# Antibody replacements at a helix, strand and loop surface of CcmK2

The antibody Fv covered a patch of CcmK2, a carboxysome shell protein from Synechocystis sp., where a helix with exposed hydrophobic side chains lay between strands and glycine-containing loops. All structures and binding outcomes described here were predicted by computer, not measured.

Target sequence: SIAVGMIETRGFPAVVEAADSMVKAARVTLVGYEKIGSGRVTVIVRGDVSEVQASVSAGIEAANRVNGGEVLSTHIIARPHENLEYVLPIRYTEEVEQFRTY

Starting Fv: VH: QVQLVQSGAEVKKPGSSVKVSCKASGYIFSKYFLHWVRQAPGQGLEWMGIISPKLGMPYYNQRFKGRVTITADESTSTAYMELSSLRSEDTAVYYCARQGDVQGSLDYWGQGTLVTVSS VL: DIVMTQTPLSLSVTPGQPASISCRSSQSLLDSKGINLLHWYLQKPGQSPQLLIYKASNRASGVPDRFSGSGSGTDFTLKISRVEAEDVGVYYCMQSLQDPYTFGQGTKLEIK

In silico complex, binder last:
């Protein structure tokens, strides 16, 4: 449950479709999204590394189907350092616990 | 038939907040993004932000400096836009609009809500 | 921000004659798939905007075929082959390639 998966897209609709597909395709939890730059948004999920890998693959396909959307980058961090939660919105906060599926 | 029906006109004092509602009907609310766009009297259109009702995820035009909050309630098929710390420059008609099949293509619009900010 | 510039800002047309409105963007509106994220709206007097054209050249549902859009990249045109009285209003182009989404300043169409 400690791995982190991220998909960055051009455009908000694409990142939302990625997020939806990611949580439906594998046992991962959506923990947040962040604007990185103009028009660039990153969605972040957590779970076991194999689940995160499957999730990111599904998310890429979903984001690419959106008219006007584009996948810009993806990242998987299998064993994130403990301090990463203070830099990125990757905590299991009270707001995201309702989405936690394990 | 797709409809977006907005709450009525409001008169507000500077420094206060306004919350405009947008009730959707005739389609599956959670399947479509909803945008907010405003139009100052005699002027053009300004995009304020977007929300995914399915995921409850909003995204804002940075120009509003955290003064705008967009939410959605799936159980009532209603979206809301709240604008705080109102200034006279915020006097405008506020529209909600549904996104169609393409990012930014706004295929159905609410009737608009006039918000007047005066001292 | 992507700046959208429309010309002319005002247009007076005899019924039955063609009209043409130009929209230029400060940068290309082509996405990585070669799609132009440029849309046209009409706001009739006293009404909300309505979608006319999406993705530069696709007519929205219920829009008469006398309306057509063309162009790519930074230069786009909306054409009305035969202007009718119901076409009166303000026409806006809009880009949705990147936030914030931005509109042109509008072109007011009147009947002579």

Numbering is sequential along each chain. Antibody residues are labelled heavy or light, and unlabelled residues belong to the target. Each step was compared with the parent sequence, the best design up to that point.

## Heavy Pro58Glu + light Asp99Glu

This pair improved predicted binding and was carried forward. In CDR-H2, heavy Pro58 had made a backbone hydrogen bond to Tyr33. Glutamate bonded to Tyr33 and added a backbone hydrogen bond and a salt bridge to Lys35. In CDR-L3, light Glu99 gave up the aspartate's salt bridge with Lys35 and reached Gly39 and the Phe12 backbone. Either replacement could explain the gain.

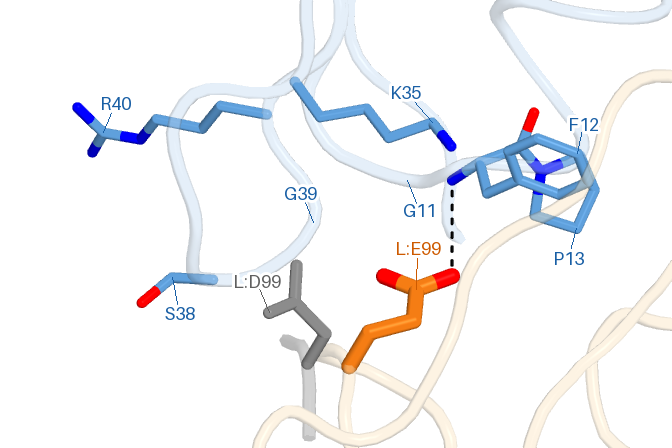
Light Asp99Glu near Phe12, Lys35 and Gly39, with the old side chain gray, the new one orange and target residues blue. Only one of the repeated predictions is pictured each time, with dashes for its possible hydrogen bonds; only those that persist from model to model count as bonds in the text.

## Heavy Glu58Pro + heavy Gln99His + light Glu99Asp

The modelled interaction became much weaker. Heavy Pro58 lost the bonds to Lys35, and light Asp99 left the Phe12 backbone without recovering its salt bridge. Heavy His99 in CDR-H3 only grazed Pro13, as glutamine had, making the reversions the likelier cause.

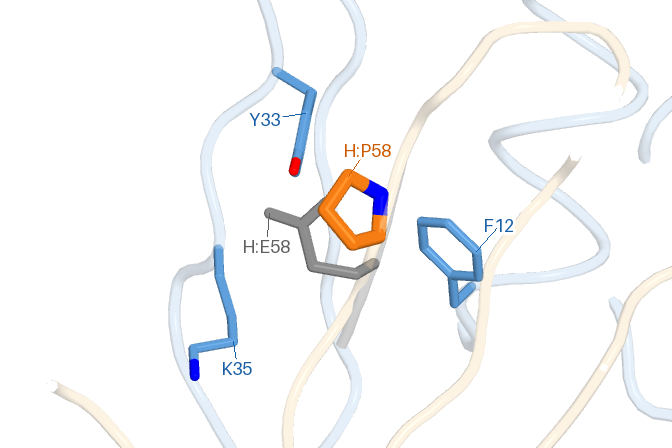
Heavy Glu58Pro beside Phe12, Tyr33 and Lys35.

## Heavy Leu55Tyr + heavy Tyr59Trp

These CDR-H2 replacements were predicted to destabilize the complex. Heavy Tyr55 hydrogen-bonded to Asp20 but surrendered leucine's packing against Val16 and Ala19. Heavy Trp59 spread onto Ile36 and Gly37 but, lacking a hydroxyl, lost the bonds to the Ser38 and Gly39 backbone. Extra aromatic surface apparently did not compensate.

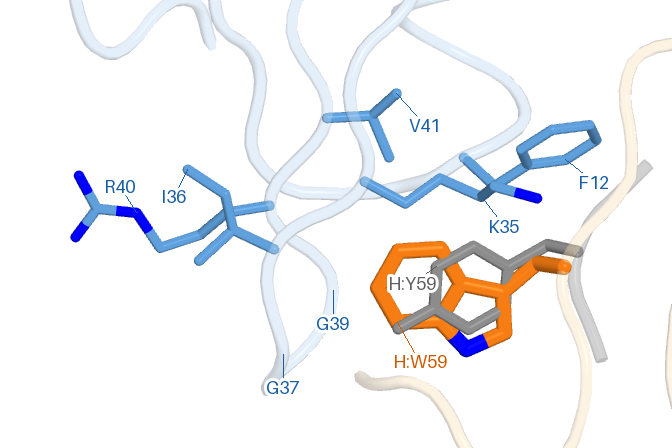
Heavy Tyr59Trp among Phe12, Lys35, Gly37, Gly39 and Val41.

## Heavy Val102Gly + heavy Gln103Leu + light Ile35Asn

This step ranked worse. In CDR-H3, heavy Gln103 had rested against Pro13 and Gly68, whereas leucine lay against Asn67. The other replaced positions remained marginal to the interface. Light Lys33 and light Leu37 lost contact with Gly69 and Gly68, respectively, suggesting a looser hold on that target loop.

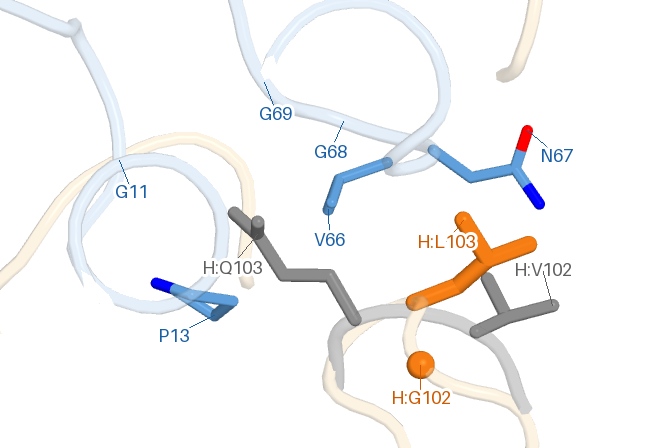
Heavy Gln103Leu and heavy Val102Gly near Pro13, Asn67 and Gly68.

## Heavy Met57Val + heavy Tyr59Glu + light Lys33Tyr

Predicted binding was reduced. The shorter heavy Val57 no longer reached Tyr33. Heavy Glu59 formed a salt bridge with Lys35 but lost tyrosine's contacts with Ser38, Gly39 and Val41. In CDR-L1, light Tyr33 leaned on Glu70, abandoning lysine's hydrogen bonds to the backbone of Asn64, Val66 and Gly69. Any of these losses could have mattered.

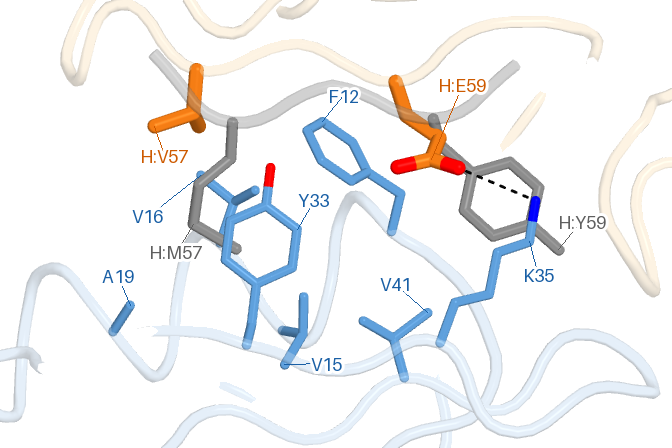
Heavy Tyr59Glu and heavy Met57Val with Phe12, Tyr33, Lys35 and Val41.

## Heavy Phe33Tyr + heavy Gln103Phe + light Ser32Lys

The combination was predicted to weaken binding considerably. In CDR-H1, heavy Tyr33 preserved packing against Phe12, Pro13 and Val16 and added a bond to the Pro13 backbone. Heavy position 103 exchanged Pro13 and Gly68 for Asn67, while light position 32 stayed against Glu70. Burying a hydroxyl or disturbing light-chain contacts with the Val66–Gly69 loop may have been costly.

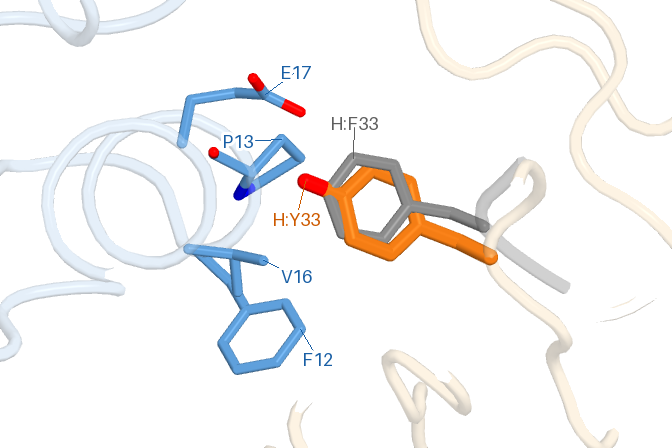
Heavy Phe33Tyr beside Phe12, Pro13 and Val16.

## Heavy Gln99His + heavy Gly100Ser + heavy Gln103Leu

This CDR-H3 variant ranked slightly better and became the parent sequence. Heavy Leu103 lost glutamine's packing, heavy His99 still only brushed Pro13, and heavy Ser100 made no lasting contact. Elsewhere, heavy Asp101 and light Lys55 gained hydrogen bonds to Asn67, and light Glu99 packed against Phe12, so the benefit was probably indirect.

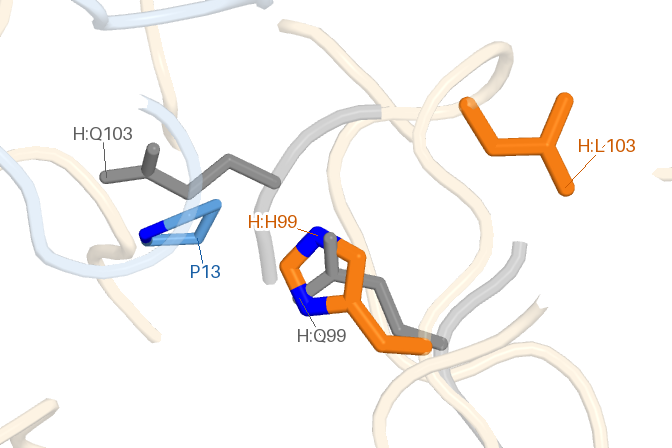
Heavy Gln103Leu and heavy Gln99His near Pro13, with the old binder laid onto the new pose.

## Heavy Tyr32His + heavy Val102Gly + heavy Ser105Ala

Predicted binding was essentially unchanged, and the parent sequence was kept. Heavy positions 32 and 105 had no stable target contact before or after, and heavy position 102 merely skimmed Asn67, consistent with a neutral result.

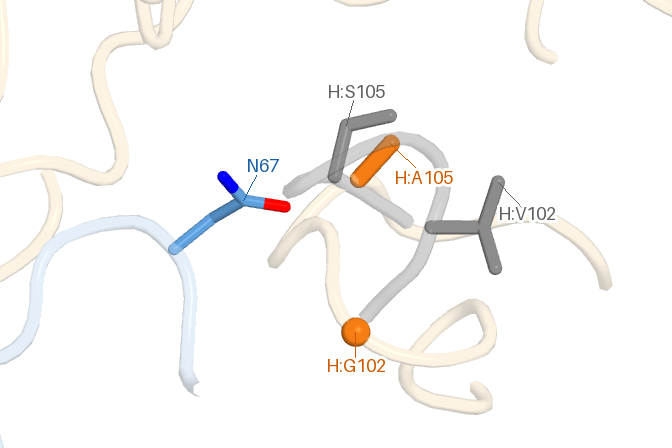
Heavy Val102Gly and heavy Ser105Ala with Asn67.

## Heavy Gly56Met + heavy His99Val + light Asp31Ser

This step ranked far worse. Light Asp31 had packed against Gly68 and bonded to its backbone, whereas the shorter serine scarcely reached it. Heavy Met56 added no firm contact, and heavy Val99 lost a faint one with Pro13. Hydrogen bonds to Val66 and Asn67 also disappeared, pointing to disruption along that loop.

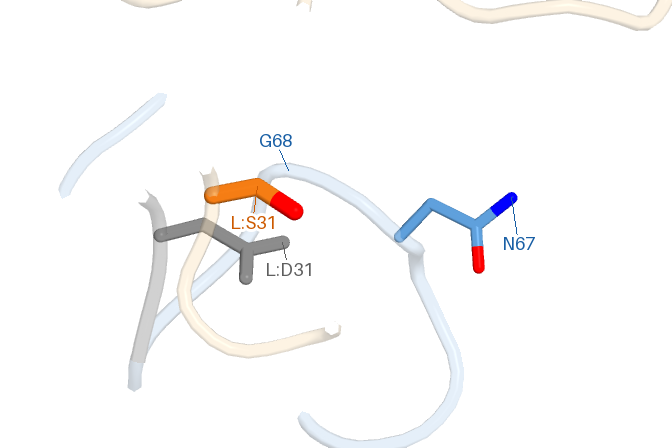
Light Asp31Ser beside Asn67 and Gly68.

## Heavy Tyr32His + heavy Leu34Ile

The modelled interaction stayed about the same, and neither replacement was retained. Although they flanked heavy Phe33, neither CDR-H1 position engaged the target steadily with its old or new side chain.

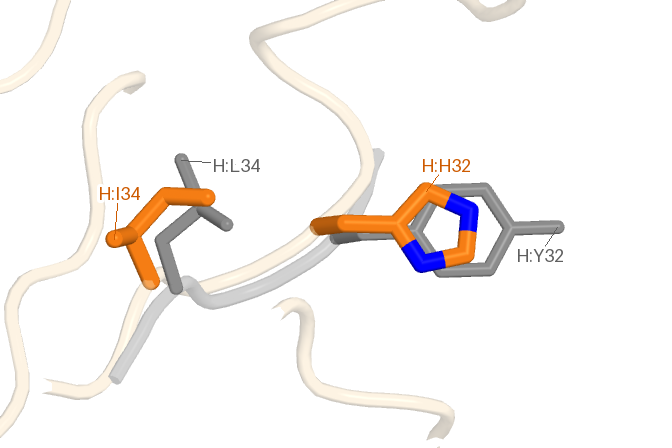
Heavy Tyr32His and heavy Leu34Ile, with no target residue close enough to draw.

## Heavy Asp101Thr + light Ser32Lys

The pair ranked about level with the parent sequence and was not adopted. Light Lys32 turned a glancing contact with Glu70 into a salt bridge, while heavy Thr101 lost the backbone hydrogen bond to Asn67. Gain and loss may have cancelled.

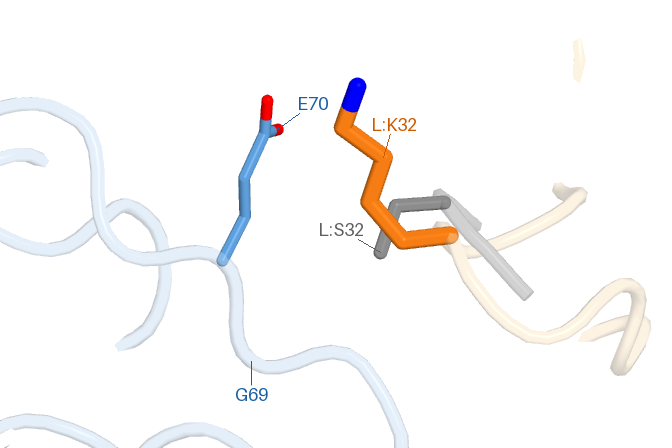
Light Ser32Lys near Gly69 and Glu70.

## Heavy Met57Ile + heavy Glu58Pro + heavy Ser100Leu

These replacements were predicted to destabilize the complex severely. Heavy Ile57 lost Val16, and heavy position 100 remained out of steady contact. Heavy Pro58 lost the backbone hydrogen bond to Lys35, plausibly because proline has no amide hydrogen to donate. This echoed the earlier return to proline, although neither step isolated it.

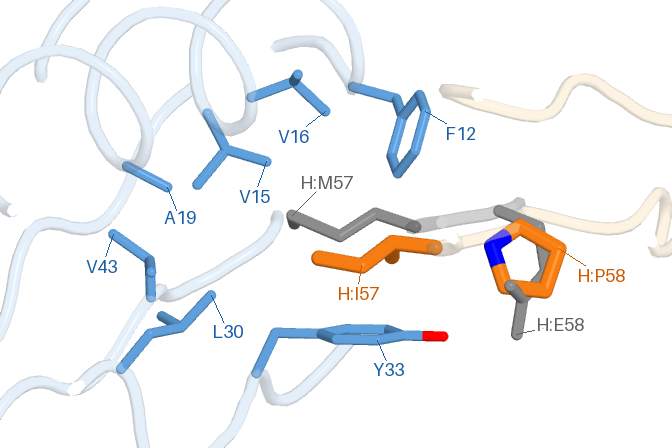
Heavy Met57Ile and heavy Glu58Pro with Phe12, Val16 and Tyr33.

## Heavy Val102Gly + heavy Ser105Ala + light Ile35Asn

Predicted binding improved slightly, giving a new parent sequence. Heavy Gly102 and light Asn35 only grazed Asn67, like their predecessors, and heavy position 105 still lacked a steady contact. Light Leu37 regained packing against Gly68, but the replaced residues' own contacts did not explain the result.

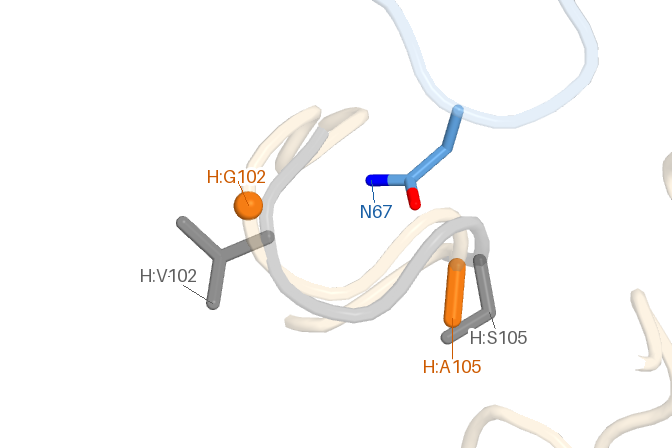
Heavy Val102Gly and heavy Ser105Ala shown with Asn67.

## Heavy Phe33Met + light Asp31His + light Gln98Ser

The modelled interaction got weaker. Heavy Met33 touched the same helix residues as phenylalanine, light His31 added a bond to the Gly69 backbone, and light Ser98 traded packing against Ser38 for a bond to its backbone. These contacts offered no clear explanation, though flexible methionine may have fitted less snugly than a ring.

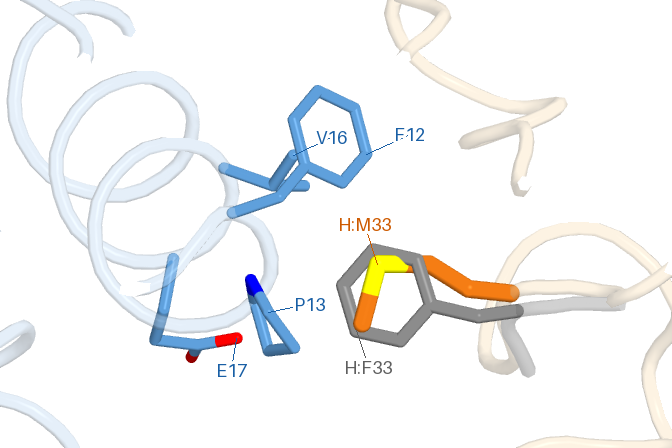
Heavy Phe33Met against Phe12, Pro13 and Val16.

## Heavy Lys54Leu + light Asp31Leu + light Lys55Ser

Removing these charges was predicted to weaken binding. Heavy Leu54 forfeited the salt bridge to Asp20, and light Ser55 in CDR-L2 no longer held Asn67. Light Leu31 lay along Gly68 to Glu70 but could not reproduce aspartate's hydrogen bond. Nonpolar packing seemed a poor substitute for these polar pairings.

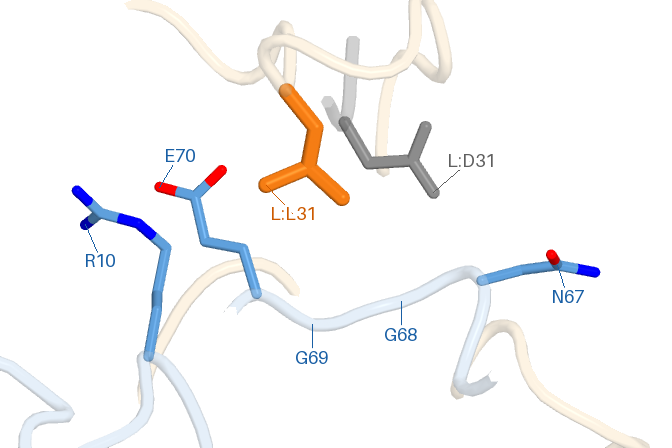
Light Asp31Leu beside Gly68, Gly69 and Glu70.

## Heavy Glu58Thr + light Tyr101Arg

This pair ranked worse. Heavy Thr58 made a backbone bond to Tyr33 but none to Lys35, and light Arg101 in CDR-L3 lost tyrosine's slight touch on Pro13. Since threonine has an amide hydrogen, the glutamate side chain itself may have mattered.

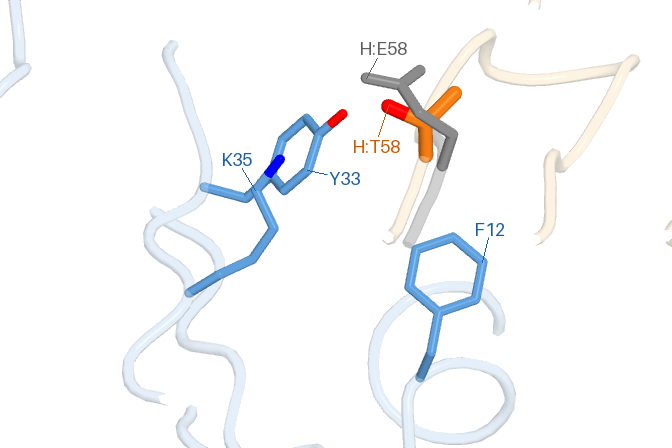
Heavy Glu58Thr near Phe12, Tyr33 and Lys35.

## The resulting Fv and the preferences of CcmK2

The best design carried heavy Pro58Glu + Gln99His + Gly100Ser + Val102Gly + Gln103Leu + Ser105Ala and light Ile35Asn + Asp99Glu. It ranked far better than the start, and its interface was predicted with moderate confidence.

Final Fv: VH: QVQLVQSGAEVKKPGSSVKVSCKASGYIFSKYFLHWVRQAPGQGLEWMGIISPKLGMEYYNQRFKGRVTITADESTSTAYMELSSLRSEDTAVYYCARHSDGLGALDYWGQGTLVTVSS VL: DIVMTQTPLSLSVTPGQPASISCRSSQSLLDSKGNNLLHWYLQKPGQSPQLLIYKASNRASGVPDRFSGSGSGTDFTLKISRVEAEDVGVYYCMQSLQEPYTFGQGTKLEIK

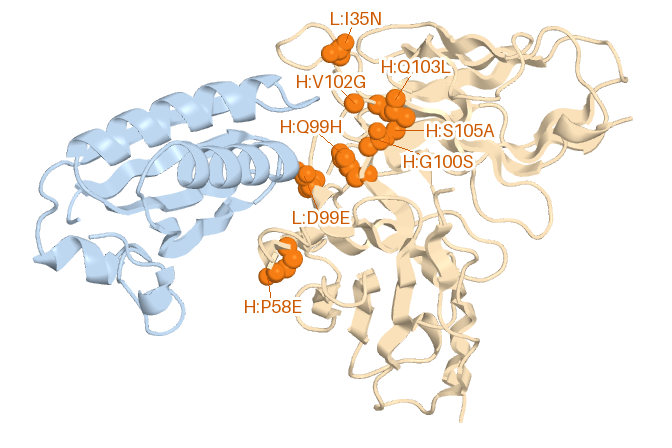
The whole final complex, with the target pale blue, the binder pale orange and side chains that differ from the start as orange spheres.

Because replacements always came in groups, preferences at single positions remain inferences. On the helix, the predictions favored a nonpolar cover of heavy Phe33, heavy Leu55 and heavy Met57 over the Phe12–Ala19 face, edged by positive heavy Lys54 at Asp20. Beside it, they favored glutamate at heavy 58 for Tyr33 and Lys35, tyrosine's ring and hydroxyl at heavy 59, and glutamate at light 99, long enough to reach the Phe12 backbone. Around Asn67, they favored hydrogen bonding from light Asp31, light Lys33 and light Lys55.

The predictions disfavored combinations that put proline at heavy 58, enlarged heavy 55 and 59, altered heavy Phe33, or removed the polar partners of Asp20 and the Asn67 loop. Replacements at the fringe of the interface offered slight predicted gains at best.